A tryptophan on a loop marked one end of the binding site on the target, a DUF3024 domain-containing protein from Bacteroidota. The rest of the site ran across strands bearing charged and aliphatic side chains to a second, largely polar loop. The binder was an 85-residue minibinder. All structures and changes in binding described here were computed, not measured.

Target sequence: MEKKKIDINDKILKAFIEQIRPNDLEVRKEIDIGYSWDGSIALLYEIRPQWNKPENILHHEFAKIRYYKSRGEWNLYWMRGNGNWEAYEPYPVATHLKKLLEEISKDTYGCFFG

Starting binder: QRPRKDYSEQDAKFLARLLRRTFRDYQRWREESGASEEEAAAARAFAISELEGLREALLDAAIADPEVGRRGAQQLLDWIEELRQ

Computed backbone of the complex, before any changes:
Amino acid sequence: MEKKKIDINDKILKAFIEQIRPNDLEVRKEIDIGYSWDGSIALLYEIRPQWNKPENILHHEFAKIRYYKSRGEWNLYWMRGNGNWEAYEPYPVATHLKKLLEEISKDTYGCFFG
Amino acid sequence: QRPRKDYSEQDAKFLARLLRRTFRDYQRWREESGASEEEAAAARAFAISELEGLREALLDAAIADPEVGRRGAQQLLDWIEELRQ
């Protein structure tokens, strides 16, 4: 019997996205969120048809979470209006992925969903 | 009977965000475009139509989140009035 490989961080990210995305299916067609995870970097992004060209679906990245194996730490970045990633100064580092996801969900300063 | 939706608080937040994205997209297009008068008028009409299409959704969402709904409805009216000037 072959054991499935399980990436616990991927499961955590997937569950987080399902928790915070719109519930209504018609709303999801107009604006939704998704993620990517490559084993070190998670990117969270808004999914929206391009204004005036709905056949073109755009992904606007709004959060980056990077794992540093050498330090056992996760770093959180947000997307500035100028297109640059910046460390999320209110809570830039954590030892657990879920803590940074909680900070994103809170969005105290409007940096992620704003 | 009008359609109504049982939106969640998450849906309300996303509808308010969609409102802001729609207006912001129009503003960027207007600032970056070398559009003819006809193209600009068409884009304005499209933006108004998109904002008006969100009106019923925002009213329904106010049941789930009254503060988001009230602010959204007022912002929508302000922006439509601005576009029609």
């Amino acid at each position: 019997m072959e054991k499935k490989k399980i990436d616990i961080n991927d499961k955590i990210l997937k569950a987080f996205i399902e928790q915070i995305r719109p519930n209504d299916l018609e709303v999801r067609k107009e604006i939704d969120i998704g993620y990517s995870w490559d084993g070190s970097i998670a990117l969270l992004y808004e999914i929206r048809p391009q204004w005036n060209k709905p056949e073109n679906i755009l992904h606007h990245e709004f959060a980056k979470i990077r794992y540093y194996k050498s330090r056992g730490e996760w770093n959180l970045y947000w997307m500035r209006g100028n297109g640059n990633w910046e460390a999320y100064e209110p809570y830039p580092v954590a030892t657990h992925l879920k803590k940074l996801l909680e900070e994103i969900s809170k969005d105290t300063y409007g940096c992620f969903f704003g | 009977q009008r359609p109504r939706k049982d939106y969640s608080e998450q849906d309300a937040k996303f509808l308010a965000r969609l409102l802001r994205r729609t207006f912001r997209d129009y503003q960027r297009w207007r600032e970056e475009s070398g559009a003819s008068e006809e193209e600009a008028a068409a884009a304005r009409a499209f933006a108004i139509s998109e904002l008006e299409g969100l009106r019923e959704a925002l009213l329904d969402a106010a049941i789930a989140d009254p503060e988001v709904g009230r602010r959204g409805a007022q912002q929508l009216l302000d922006w439509i009035e601005e576009l029609r000037q």

That tryptophan, the target's W51, met binder residues D25, Y26 and W29 on helix 1 and F46 on helix 2. The middle of helix 1 lay against the target's I31, E46, R48 and F113, while its start and the preceding loop met the target's P22, N23, D24 and V27. Each candidate was made from, and compared with, the best design so far, called the baseline. Mutations always refer to the binder.

With R17H/L18Y/R20M/R21L, all on helix 1, affinity was predicted to decrease. H17 gained a hydrogen bond to the target's E46, and Y18 kept the leucine's partners. However, M20 lost the hydrogen bonds to the target's backbone at F113 and G114, and L21 lost the salt bridge to E46. Removing these arginine contacts plausibly outweighed the gain, although no single mutation could be blamed.

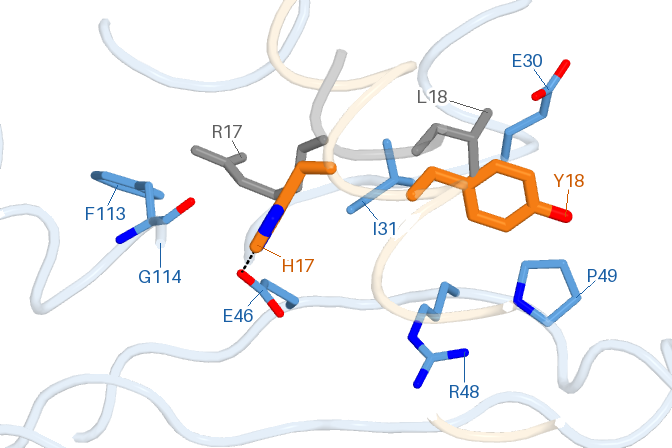
R17H and L18Y near target residues E30, I31, E46, R48 and F113, with old side chains in gray, new ones in orange and the target in blue. Here and below, any dashes link polar atoms that lie close in one sampled model; only those that persist from model to model count as bonds in the text.

Swapping in Y7N gave a weaker predicted binder. The loop tyrosine had rested against the target's D24 and V27, whereas asparagine touched only N23. The salt bridge from the binder's K5 to D24 also disappeared, as did D11's packing there, suggesting that the ring helped position its neighbours.

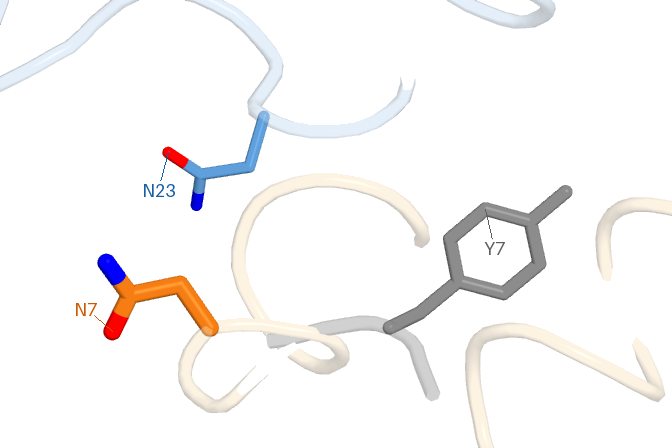
Y7N beside target N23, with the old binder laid onto the new pose.

For L18T/D25K/A43L/F46D, the prediction was much weaker binding, and the candidate could not be placed reliably on the target. In the baseline, L18 had contacted the target's E30, I31 and R48, D25 had paired with R48, and F46 had leaned on W51, which A43 only grazed. A lysine facing an arginine and an aspartate replacing hydrophobic packing were both plausible liabilities.

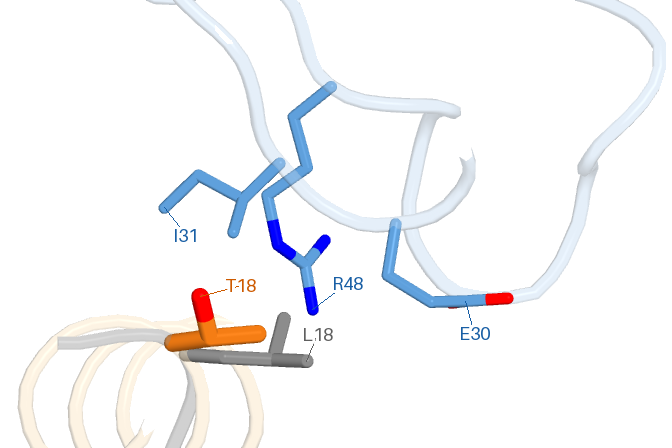
L18T with target E30, I31 and R48, the variant laid onto the earlier design's pose.

The modelled interface with L15V was likely worse than the baseline's. Leucine on helix 1 had reached the target's V27, but the shorter valine scarcely did. The binder's A43 gained contact with the target's W51, apparently too little to compensate.

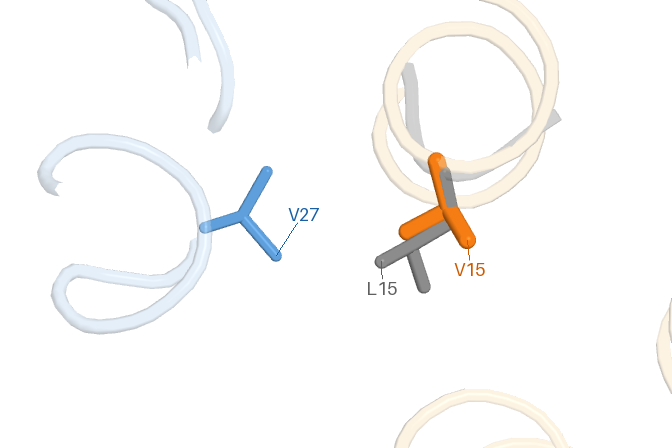
L15V beside target V27.

With F46Q, affinity was expected to stay about level. Phenylalanine on helix 2 had packed against the target's W51, while glutamine only brushed W51 and N52. An aromatic ring therefore seemed dispensable here, but the baseline was kept.

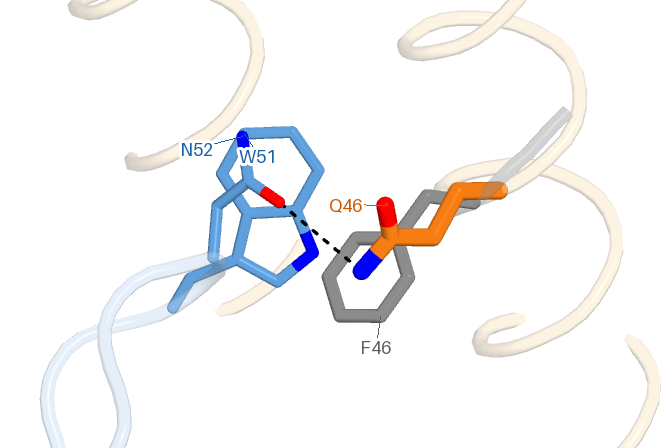
F46Q beside target W51 and N52.

Introducing Y26L left the binder weaker in the prediction. Leucine still touched the target's W51 from helix 1, but the binder's D25 lost its contact with that ring as A43 gained one. Tyrosine may have held the tryptophan in a better arrangement between the helices.

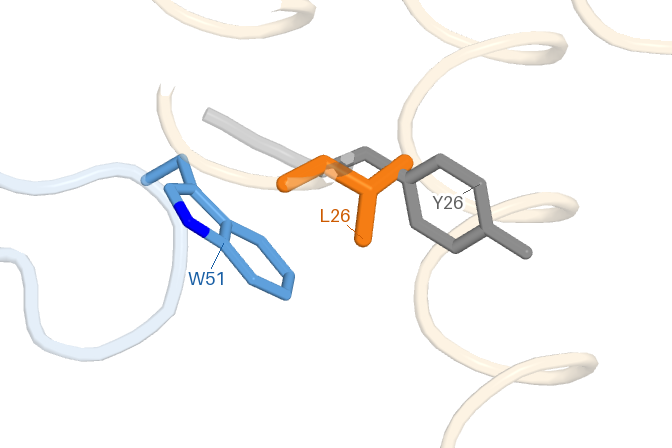
Y26L beside target W51.

The computed call on F14I/R17M/R24P/D25N was a large loss of binding, with no dependable bound structure. These helix 1 positions had spanned much of the site: F14 met the target's R21, P22, I31 and I33, R17 met I31 and F113, R24 grazed G114, and D25 paired with R48. Proline could have disrupted the helix and asparagine removed a charge, but their effects could not be separated from the others.

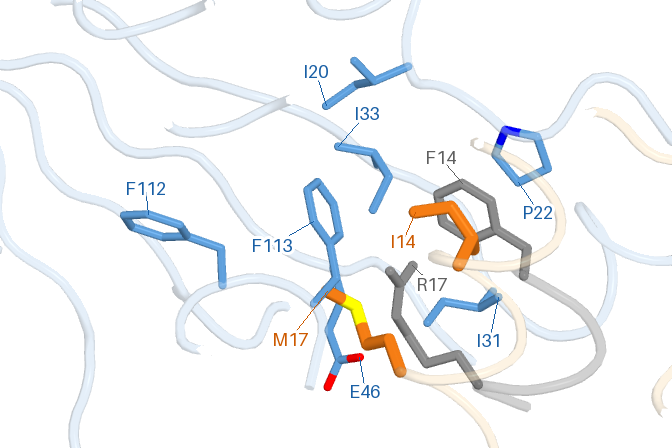
F14I and R17M among target P22, I31, I33, E46 and F113.

The predicted interface with F14A was far better, and this candidate became the baseline. Of the phenylalanine's partners on the target, alanine kept only P22. The hydrogen bond to the target's F113 backbone passed from the binder's R17 to its R21, and R17 also left the target's I31. Reduced contact does not itself explain the gain. One reading is that the bulky ring had crowded the site and alanine let helix 1 settle.

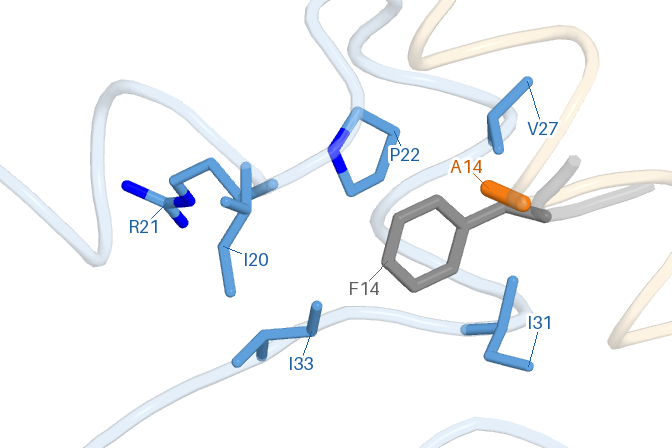
F14A among target I20, R21, P22, V27, I31 and I33.

With R17L/F46L, affinity was predicted to rise, and both mutations were carried forward. Where R17 had touched only the target's F113, leucine also reached I31 and E46. L46 kept the contacts with the target's W51 and N52, and the binder's Q10 gained hydrogen bonds to the target's backbone at E18 and R21. The broader packing may have helped, but neither mutation was tested alone.

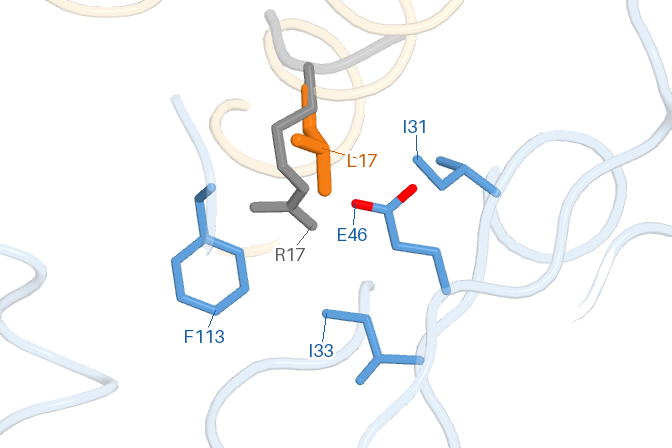
R17L near target I31, I33, E46 and F113.

Putting in R20E produced a weaker binder in the model. Arginine on helix 1 had hydrogen-bonded to the target's F113 backbone, whereas glutamate found no lasting partner, and Q10 lost its newly gained bonds. Glutamate cannot donate a hydrogen bond to a backbone carbonyl, which probably contributed.

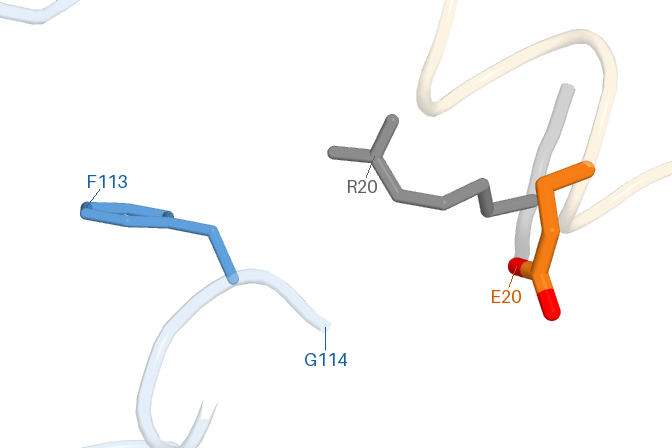
R20E beside target F113 and G114.

For K5M/Y7F/Q10M/L46V, predicted binding fell far below the baseline. M5 lost the salt bridge to the target's D24, and F7 kept V27 but lost D24. M10 traded hydrogen bonds to the target's backbone for packing against I20, while V46 kept W51 but lost N52. Stripping polar groups from the binder's N-terminal region was a likely cause, though the effect was a joint one.

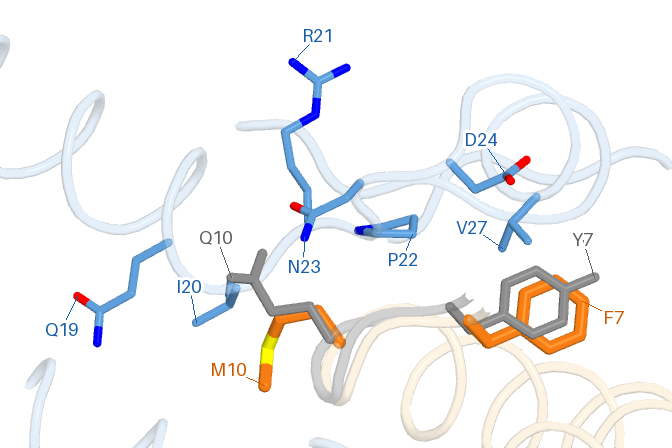
Q10M and Y7F along target residues Q19 to D24 and V27.

The modelled interface with L17I was about equal to the baseline's, and leucine stayed. Isoleucine retained the target's I31 and F113 but not E46. The binder's R21 regained its bond to the F113 backbone while Q10 lost some of its own, so the small changes may have cancelled.

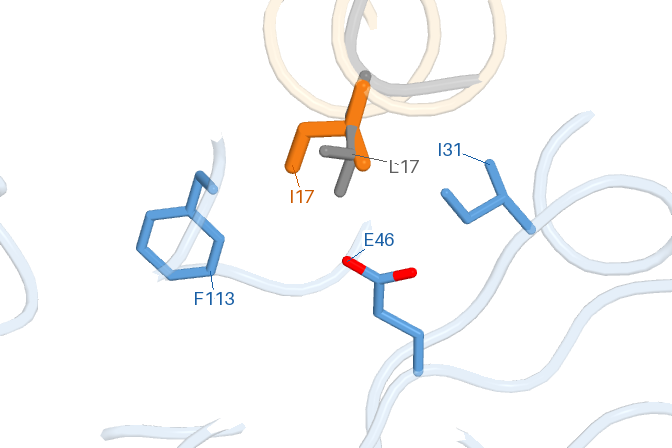
L17I near target I31, E46 and F113.

With L17R/A43G/E50L/L76A, affinity was expected to increase, and this set became the baseline. On helix 2, L50 packed against the target's W51, which glutamate had only skimmed, and G43 remained at the fringe of that ring. R17 kept only the target's F113, and position 76 on helix 3 made no stable target contact either way. Hydrophobic cover for W51 was an appealing explanation, but E50L was not isolated.

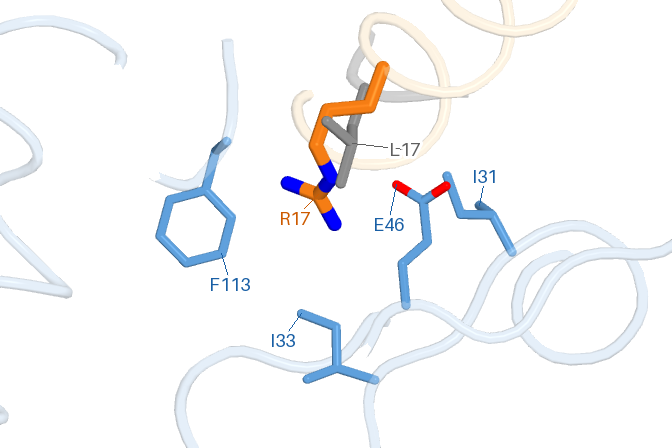
L17R near target I31, I33, E46 and F113.

Swapping in W29F left predicted binding much like the baseline's, and it was not adopted. Both rings lay against the target's W51 from helix 1, suggesting that the smaller aromatic supplied enough surface.

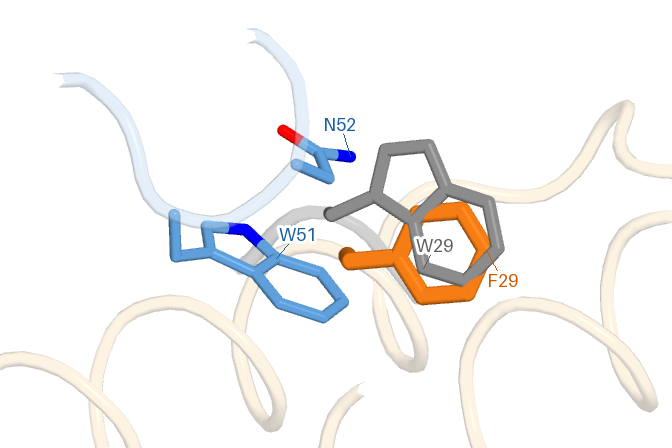
W29F beside target W51 and N52.

The call for A14R/D25N was sharply weakened predicted binding, and no trustworthy placement emerged. A14 had sat against the target's P22, while D25 had paired with R48 and touched W51. A long, charged arginine probably fitted poorly where alanine had been favored, and neutral asparagine could not preserve the salt bridge. Either or both could have been responsible.

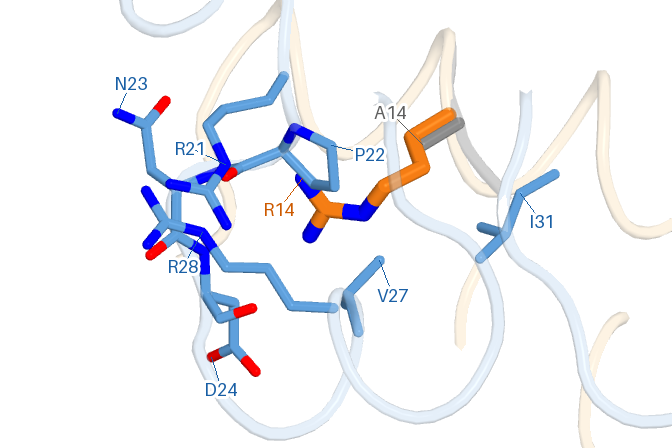
A14R near target P22, N23, D24, V27 and I31, the variant laid onto the earlier design's pose.

The computed interface with E9R/R17L was roughly as good as the baseline's, which was retained. Position 9 on helix 1 had no persistent target contact with either charge. L17 added the target's I31 to its packing, but the binder's R21 lost its bond to the F113 backbone. Leucine thus showed no clear advantage over arginine in this background.

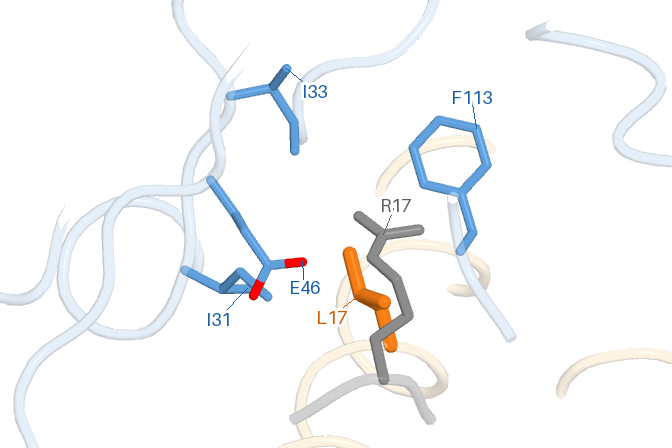
R17L with target I31, I33, E46 and F113.

With D25L, affinity was predicted to drop. Leucine preserved the contact with the target's W51 but gave up the salt bridge to R48. Because this mutation came alone, it offered the clearest evidence that the negative charge at this helix 1 position mattered.

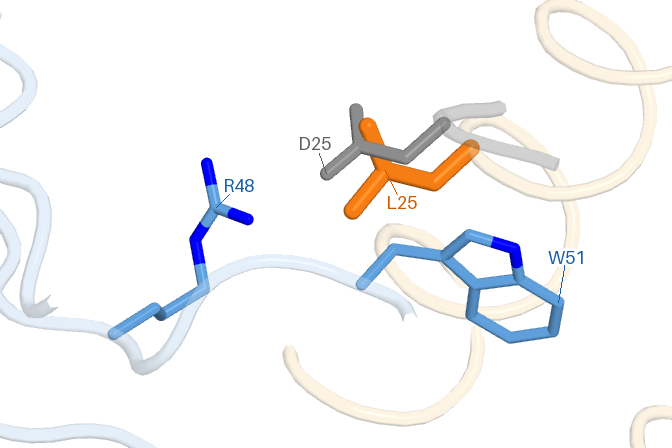
D25L beside target R48 and W51.

The best design overall came from the L17R/A43G/E50L/L76A candidate. With position 17 back at arginine, it differed from the start by F14A/A43G/F46L/E50L/L76A. Its interface was modelled with confidence, and its predicted binding was far better than the starting binder's.

Final binder: QRPRKDYSEQDAKALARLLRRTFRDYQRWREESGASEEEAAAGRALAISLLEGLREALLDAAIADPEVGRRGAQQALDWIEELRQ

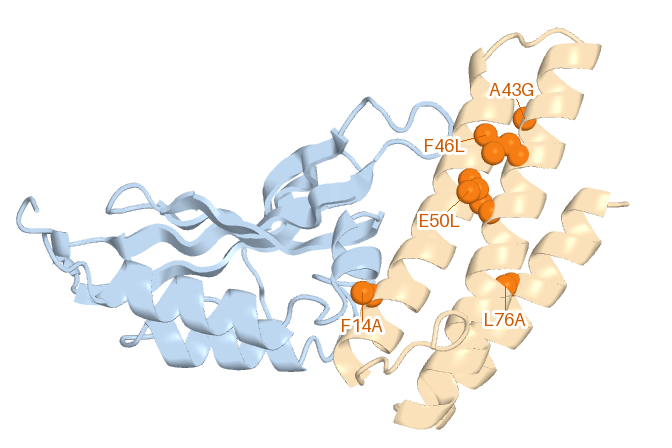
The final complex, with the target in pale blue, the binder in pale orange and side chains that differ from the start as orange spheres.

Overall, the predictions favored a binder whose helix 1 carried a small side chain, alanine, at position 14 against the target's P22, and a leucine at 15 long enough to reach V27. They favored aspartate at 25 opposite the target's R48 and arginine at 20 for the F113 backbone. The binder's R21, paired with the target's E46, and its L18, over E30 and I31, also appeared worth keeping, although they were changed only in groups. At the polar loop, the preferred binder kept Y7 and, on less direct evidence, K5 and Q10.

Around the target's W51, the predictions favored tyrosine at binder position 26 and accepted either tryptophan or phenylalanine at 29. Leucines at 46 and 50 belonged to improved combinations, while position 17 tolerated arginine, leucine or isoleucine. The changes to avoid were bulk at 14, smaller side chains at 7, 15 or 26, an acid at 20, loss of the acid at 25, and probably proline within helix 1 or wholesale replacement of polar contacts with hydrophobic ones.